Scientist: A leucine in a proline-rich loop stands out on this target, a DUF1573 domain-containing protein, and our starting nanobody gathers several side chains around it.

The target is: MKYFLAFIAVATFIGCDYADKTPPGTPLIPKEAFDSTKFTTIEWIDSTKDYGKITEGQKLDVSFRFKNTGDKPLIIRTVRPGCGCTAAEPPKEPVAPGGEGLIKASFNSQGREGHNSKDIYIEANTKGTQNHKVHFDVEVEKGK

The nanobody is: EVQLVESGGGLVQAGGSLRLSCVASGIGPNIGVMAWYRQPPGNERDWVATIYGDVAFYADSVKGRFTVSRDNAKNTLYLQMNSLEPEDTATYYCWDPLRRIWGQGTLVTVSS

Backbone model:
């Protein structure tokens, strides 16, 4: 009897935690490839986006723009979504000085009705911090 | 299925040169990043070189002696090794970090 009252609390907690299991991002380039002489600077053109409402089952394409404001090639070393529901791709090439790059990702809304707040973690050869986070929100409405 | 197959290893005298190849079969990645690693006898696997787009990166121990390159038309990664030293003796592996695939390795032995 008491198990059934407690199971609801455990199931509701685990539901969110299990939905956010993301495989670790594989580094494209090992850390020993970089020293401080190869670091550049970055400016995020957009780092937080709200995609409004979509219908459950839709695949949402998201993107975040950045600019290489330094004088070395900008390398996205890892791109790691915070959720297995999100797949993310690094740029296909380093971003030249003065150039713009794009972090592309795809969100699978199947089974994700309600408010979705998702992070994507990025590691790059950037001065100050190598660790960056971009964020999107989307409201997933029930499908048919 | 994607497979990586290295070739070009062998026995070479110190000061000599050798060119390794790594052929990717199956369909290559959409991102142009590939790497070489090596495992000396009785030691851990060490990073050697990475090519990403047109930018190459090298471990300090091989800078100026080794050159990584790629021929996308042939889906082949190369490692040109010059001025070889006995410390370069190792099994050399190619690595695809996006697919997380290792090749089977090719043995390089540098005699003094």
């Amino acid at each position: 009897m008491k198990y059934f009252l407690a199971f609801i609390a455990v199931a509701t907690f685990i539901g969110c935690d299990y939905a956010d299991k993301t495989p670790p991002g594989t580094p494209l380039i090992p850390k020993e490839a970089f020293d401080s002489t190869k670091f550049t600077t970055i400016e995020w053109i957009d780092s937080t986006k709200d995609y409004g409402k979509i219908t459950e089952g839709q695949k949402l394409d998201v993107s975040f723009r950045f600019k290489n404001t330094g004088d070395k090639p900008l390398i996205i070393r890892t791109v790691r979504p915070g959720c297995g529901c999100t797949a993310a791709e690094p740029p296909k090439e380093p971003v030249a000085p003065g150039g713009e790059g794009l972090i592309k990702a795809s969100f699978n809304s199947q089974g994700r009705e309600g408010h979705n707040s998702k992070d994507i973690y990025i590691e790059a050869n950037t001065k100050g911090t190598q660790n960056h986070k971009v964020h999107f929100d989307v409201e997933v409405e029930k499908g048919k | 299925e994607v497979q990586l197959v290295e070739s070009g290893g062998g026995l070479v005298q110190a000061g000599g040169s050798l060119r390794l190849s790594c052929v990717a079969s199956g369909i290559g990645p959409n991102i142009g990043v590939m790497a070489w690693y090596r495992q000396p006898p009785g030691n851990e696997r060490d990073w050697v070189a990475t090519i990403y787009g047109d930018v190459a990166f090298y471990a300090d121990s091989v800078k100026g002696r080794f050159t990584v390159s790629r021929d996308n038309a042939k889906n082949t990664l190369y490692l040109q090794m010059n001025s070889l030293e006995p410390e370069d003796t190792a099994t050399y592996y190619c690595w695809d970090p996006l697919r997380r695939i290792w090749g089977q390795g090719t043995l390089v032995t540098v005699s003094s």

Colleague: That is the target's Leu28, numbering straight along each chain with no antibody scheme. The binder's three recognition loops, CDR1, CDR2 and CDR3, all meet it. Every structure and binding outcome here is predicted by computation, not measured.

Scientist: The first mutant puts valine in place of the binder's Ile31, which has no steady contact from CDR1, and phenylalanine in place of Leu98, which meets target Leu28 from CDR3. Does it bind more or less avidly?

Colleague: Less avidly, by prediction, so the starting nanobody remains the parent sequence. Val31 only grazes target Glu93, and Phe98 grazes target Leu28 and Lys92. The binder's Trp95 gains contact with target Thr26, but its Arg100 loses hydrogen bonds to Thr26 and the target's Pro24 backbone. The ring may unsettle CDR3, though either swap could be responsible.

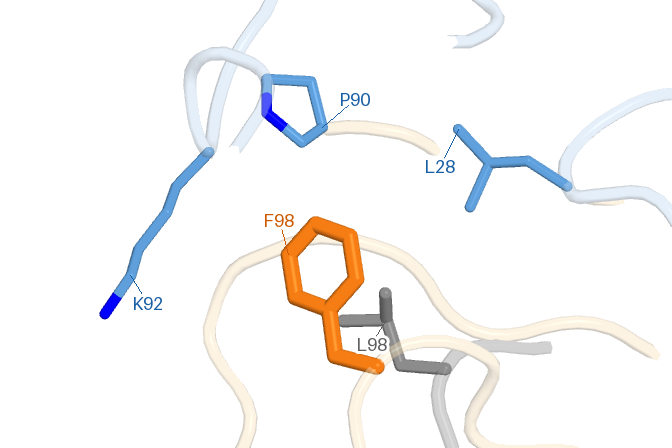
Phenylalanine in place of Leu98, with the old side chain gray, the new one orange, and target Leu28, Pro90 and Lys92 blue. Here and below, any dashes link polar atoms that lie close in one sampled model; the text goes by what most predictions agree on, which may be fewer bonds.

Scientist: Take glutamate in place of Phe57 and valine in place of Pro97. In CDR2, Phe57 lies against target Ile29, Ala33, Phe34 and Ile75; in CDR3, Pro97 touches target Leu28. Tighter, looser or the same?

Colleague: Far looser in the prediction, with no reliable docking. A charge probably suits that greasy patch poorly, and losing proline may also relax CDR3.

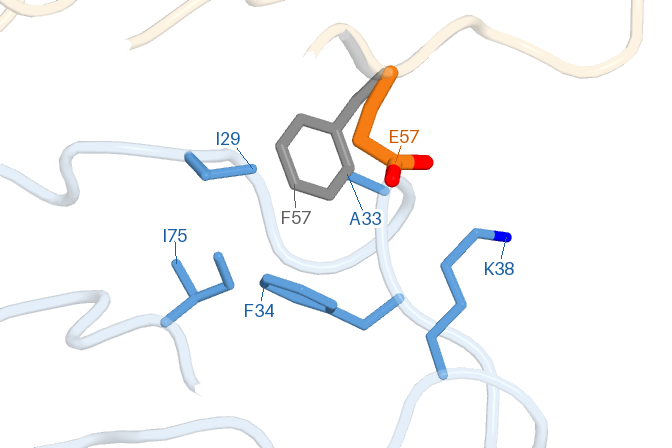
Glutamate in place of Phe57, laid onto the earlier pose, with target Ile29, Ala33, Phe34, Lys38 and Ile75.

Scientist: What about histidine in place of Ala35, a CDR1 residue without steady contact, plus tyrosine in place of that same Phe57? Is binding worse?

Colleague: No, it's predicted to be better, and both swaps enter the parent sequence. His35 hydrogen-bonds to the backbone of target Leu28, while Tyr57 rests against target Ala33 and Lys38. Histidine plausibly helps by reaching a polar group that alanine cannot, but its effect isn't isolated.

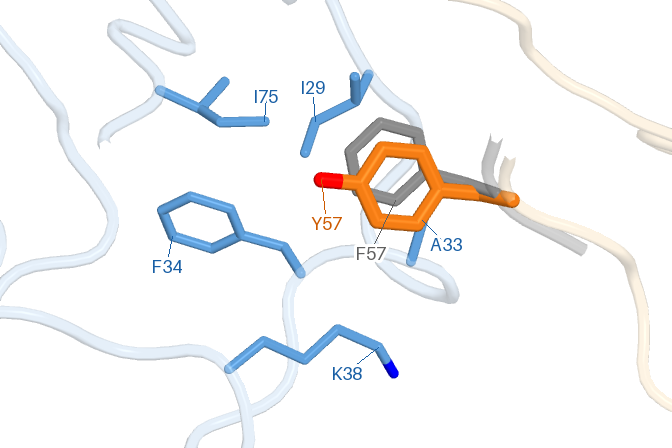
Tyrosine in place of Phe57, with target Ile29, Ala33, Phe34, Lys38 and Ile75.

Scientist: CDR2's Tyr52 touches target Leu28, Ile75, Lys92, Glu93 and Pro94, and hydrogen-bonds to the target's Pro91 backbone. With arginine in its place, is binding more or less avid?

Colleague: Far less avid, as modelled, and no convincing complex forms. Flexible, charged arginine presumably cannot replace a flat ring lodged between target loops.

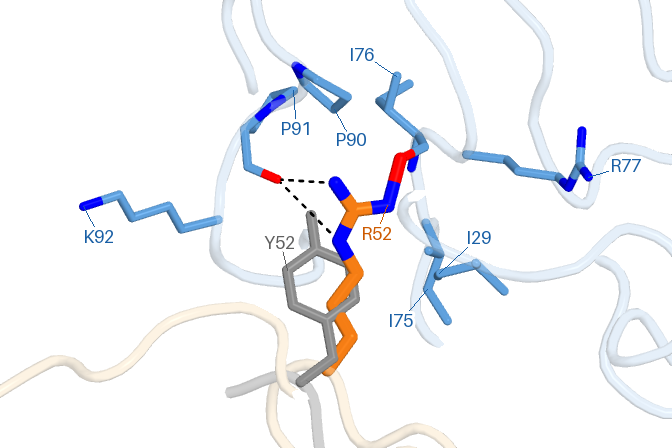
Arginine in place of Tyr52, with target Ile29, Ile75, Ile76, Arg77, Pro90, Pro91 and Lys92.

Scientist: Give a verdict on phenylalanine in place of Tyr57, which touches target Ala33 and Lys38, with glycine in place of Leu98, which touches target Leu28 and Pro90.

Colleague: Looser, by prediction. Phe57 keeps those partners and adds target Ile29 and Ile75, but Gly98 makes no lasting contact. Losing leucine's hydrophobic cover is a likely cost, though the missing hydroxyl may matter too.

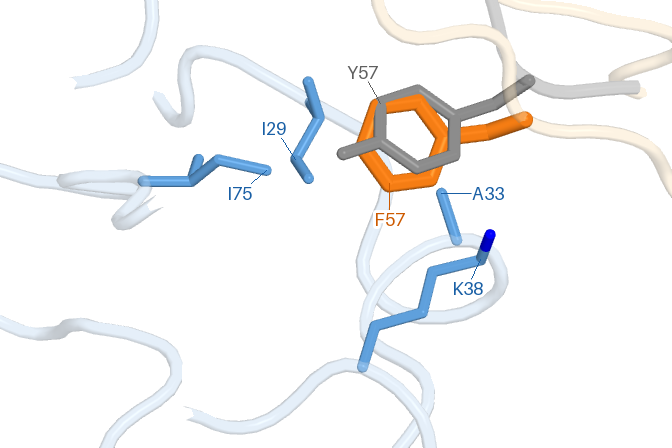
Phenylalanine in place of Tyr57, with target Ile29, Ala33, Lys38 and Ile75.

Scientist: CDR1's Gly32 just brushes target Lys92. Is the mutant with serine in its place worse than the parent sequence?

Colleague: No, their predicted binding is comparable, and glycine stays. Ser32 leans on Lys92 and hydrogen-bonds to its backbone, perhaps only repaying the cost of displacing water.

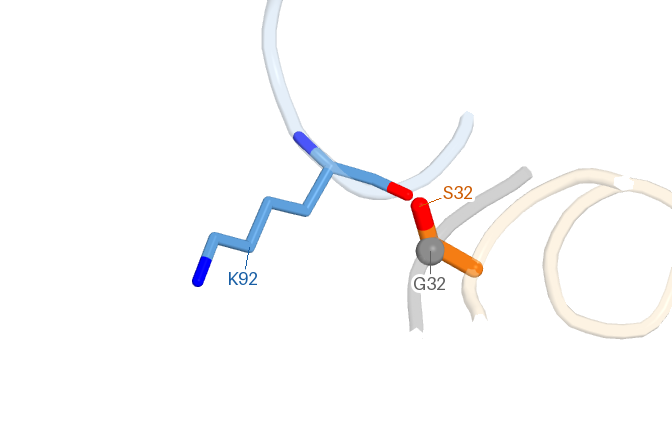
Serine in place of Gly32, with target Lys92.

Scientist: With lysine in place of Tyr57, the neighbor of target Ala33 and Lys38, does the nanobody bind more or less avidly?

Colleague: Far less avidly, the prediction suggests, with no dependable placement. Lysine removes the ring and would bring positive charge near Lys38, which probably repels it.

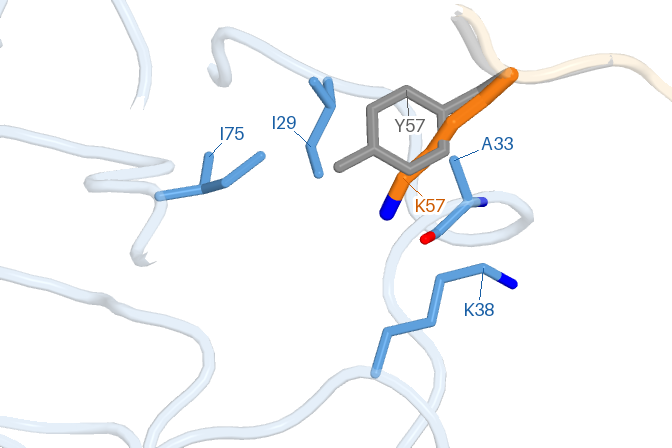
Lysine in place of Tyr57, laid onto the earlier pose, with target Ile29, Ala33, Lys38 and Ile75.

Scientist: Consider methionine in place of CDR2's Val55, which contacts target Pro73 and Pro94, and asparagine in place of Pro97, beside target Leu28. Your verdict?

Colleague: Much looser, as computed. Without a trustworthy complex, contacts can't say why. Methionine might crowd the target's prolines, or polar asparagine might make a poor partner for Leu28.

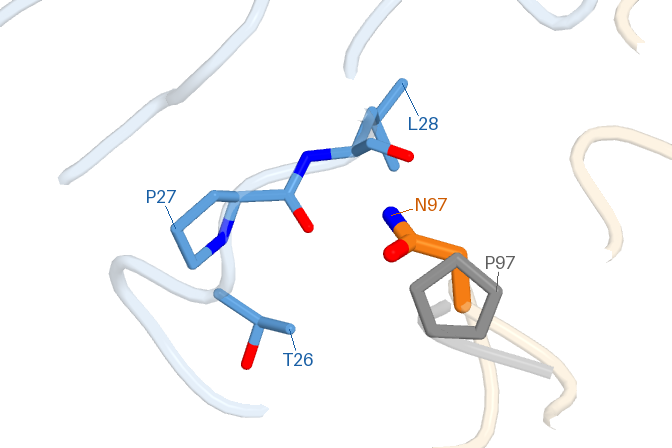
Asparagine in place of Pro97, laid onto the earlier pose, with target Thr26, Pro27 and Leu28.

Scientist: CDR2's Gly53 skims target Glu93 and Pro94. Is arginine in its place worse?

Colleague: Yes, predicted binding is worse. Yet Arg53 lies against target Glu93 and forms a salt bridge with it, and binder Tyr52 gains a hydrogen bond to that glutamate's backbone. Those gains don't explain the result; perhaps the turn needs glycine's flexibility.

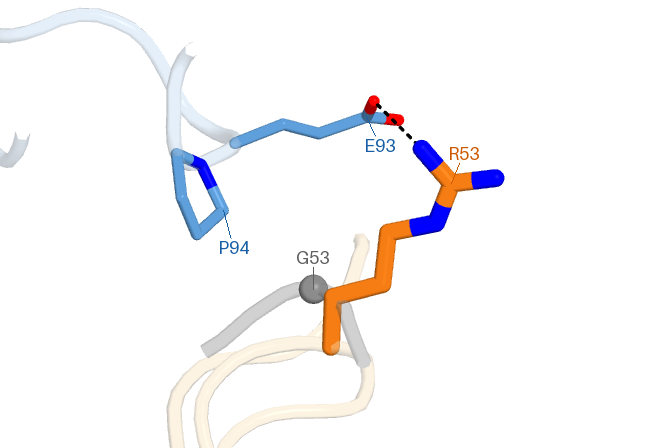
Arginine in place of Gly53, with target Glu93 and Pro94.

Scientist: Now isoleucine in place of Tyr52, the ring between target Leu28 and Pro94, and valine in place of Pro97, also against Leu28. More or less avid?

Colleague: Far less avid in the prediction, which settles on no clear arrangement. Isoleucine is hydrophobic but may lack the ring's reach, and the proline swap could share the blame.

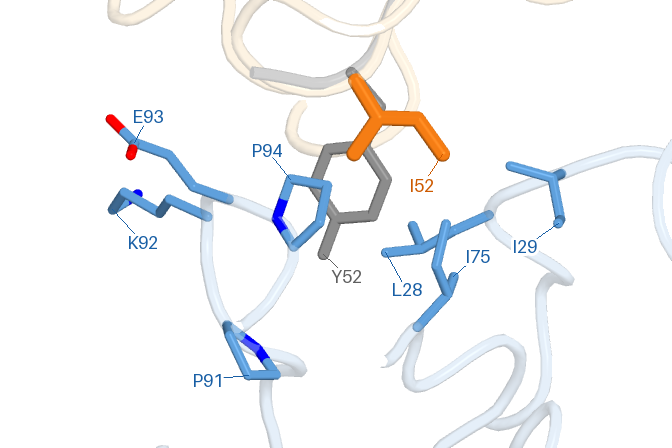
Isoleucine in place of Tyr52, laid onto the earlier pose, with target Leu28, Ile29, Ile75 and Pro91 through Pro94.

Scientist: Leucine in place of Tyr57 changes the side chain facing target Ala33 and Lys38. Tighter, looser or the same?

Colleague: About the same, as modelled, so tyrosine stays. Leu57 keeps only Ala33, while binder Tyr52 picks up target Ile29. Apparently position 57 can manage without an aromatic ring.

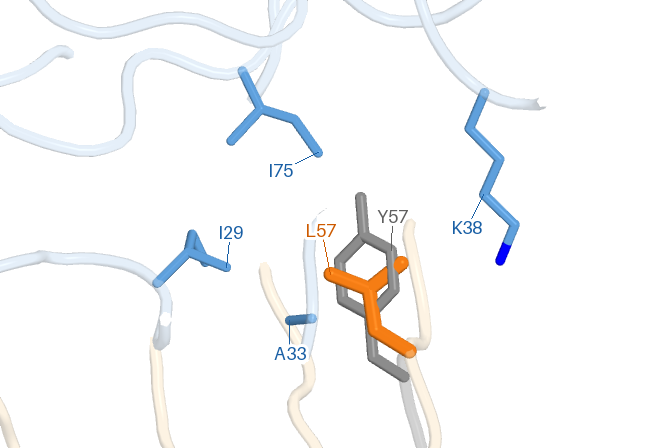
Leucine in place of Tyr57, with target Ile29, Ala33, Lys38 and Ile75.

Scientist: Then take isoleucine in place of that Tyr57, with asparagine in place of Gly53, which lightly touches target Glu93 and Pro94. Is this mutant worse?

Colleague: Yes, far worse by prediction, lacking any credible binding geometry. Losing glycine may strain the turn, or isoleucine, branching nearer the backbone than leucine, may fit badly.

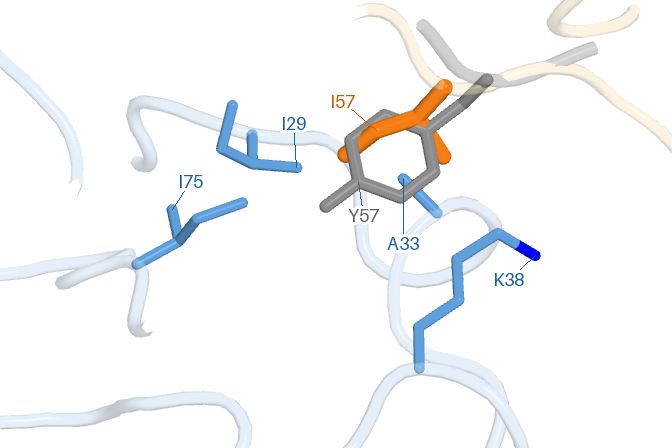
Isoleucine in place of Tyr57, with target Ile29, Ala33, Lys38 and Ile75.

Scientist: Try methionine in place of Ile31, still without a steady partner, and phenylalanine in place of Tyr52, which hydrogen-bonds to target Pro91. More or less avid?

Colleague: More avid, the prediction says, and both join the parent sequence. Phe52 gives up that bond, keeps the ring's other contacts and adds target Ile29; binder Leu98 gains target Lys92. The ring seems to matter more than its hydroxyl. Met31 has no stable contact, but could contribute indirectly.

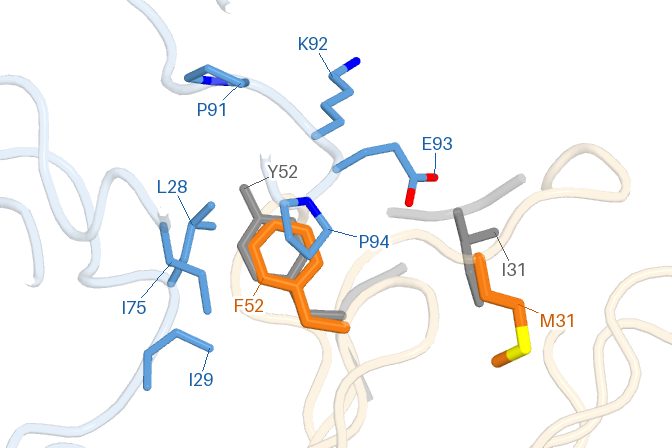
Phenylalanine in place of Tyr52 and methionine in place of Ile31, with target Leu28, Ile29, Ile75 and Pro91 through Pro94.

Scientist: What's the verdict on aspartate in place of Tyr57, now touching target Ala33, Lys38 and Ile75, with serine in place of Pro97, against target Leu28?

Colleague: Far looser, as computed, with no well-defined complex. Although Lys38 offers an opposite charge, aspartate may be too short and polar for this patch. Serine also removes nonpolar surface beside Leu28, so the causes are entangled.

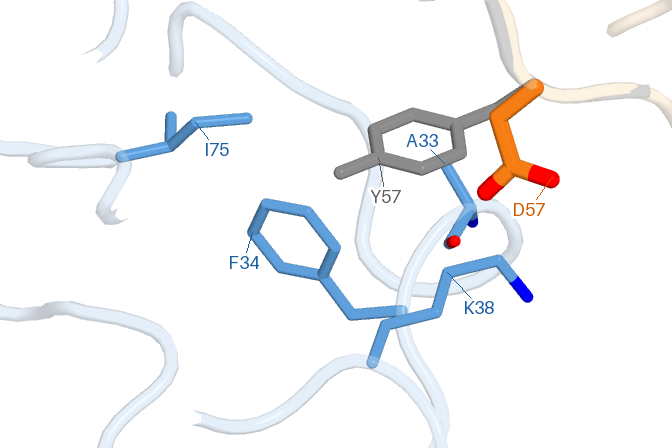
Aspartate in place of Tyr57, laid onto the earlier pose, with target Ala33, Phe34, Lys38 and Ile75.

Scientist: The binder's Phe52 contacts target Leu28, Ile29, Ile75 and Lys92 through Pro94. Is glycine in its place worse?

Colleague: Yes, predicted binding is far worse, and the nanobody's placement becomes uncertain. Removing the ring probably leaves a hole in the middle of the interface.

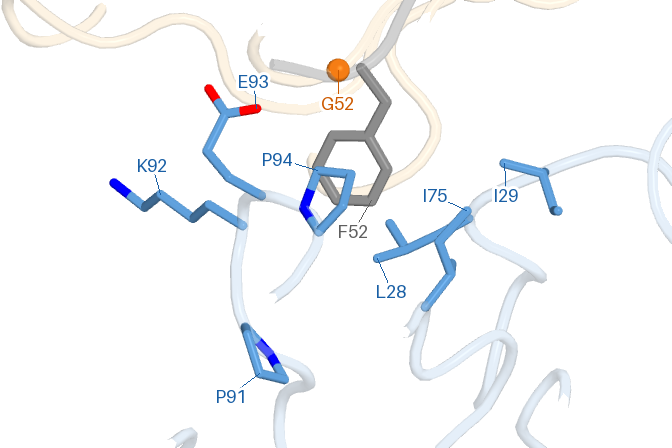
Glycine in place of Phe52, with target Leu28, Ile29, Ile75 and Pro91 through Pro94.

Scientist: CDR1's Val33 rests on target Leu28. With proline in its place, is binding more or less avid?

Colleague: More avid, by prediction, so proline is kept. Pro33 still rests on Leu28, and binder Lys63 no longer sits close to the like-charged target Lys38. The local contacts don't explain the gain; proline may hold CDR1 in a suitable shape.

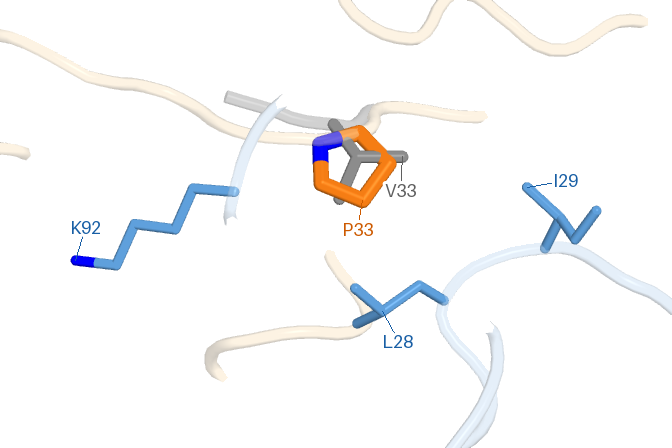
Proline in place of Val33, with target Leu28, Ile29 and Lys92.

Scientist: Which design comes out best overall?

Colleague: The one carrying Met31, Pro33, His35, Phe52 and Tyr57, predicted to bind far better than the start, with a confidently modelled interface.

Its sequence is: EVQLVESGGGLVQAGGSLRLSCVASGIGPNMGPMHWYRQPPGNERDWVATIFGDVAYYADSVKGRFTVSRDNAKNTLYLQMNSLEPEDTATYYCWDPLRRIWGQGTLVTVSS

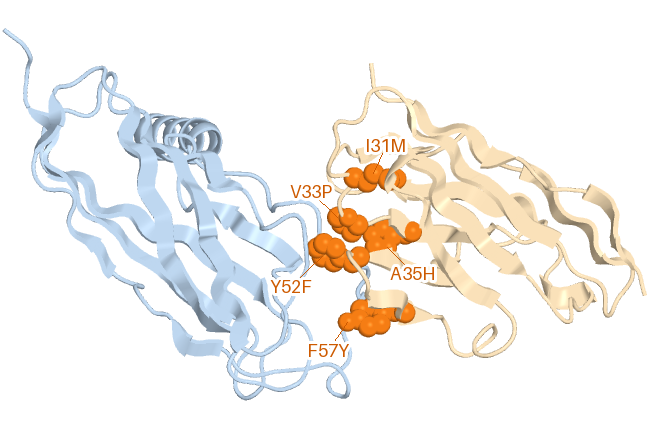
The whole final complex, with the target pale blue, the binder pale orange, and side chains that differ from the start as orange spheres.

Scientist: So what does this target want from a binder?

Colleague: The predictions favor a nonpolar collar around target Leu28, built from binder Pro33, Phe52, Pro97 and Leu98, with His35 hydrogen-bonding to the leucine's backbone. They favor an aromatic ring at binder position 52, spanning the target's loops, and a sizeable uncharged side chain at 57, where tyrosine and leucine fare alike. Around that center, the binder's framework Trp47 covers target Pro30, Glu32 and Ala33, its Val55 meets target Pro73 and Pro94, and its Arg100 hydrogen-bonds to target Thr26.

In the binder, they disfavor losing the ring at 52, placing charge at 57 and replacing Gly53. Keeping Pro97 and Leu98 looks prudent, though neither is ever swapped alone. An extra hydrogen bond or salt bridge is no guarantee of better predicted binding here; a snug nonpolar fit appears to count for more.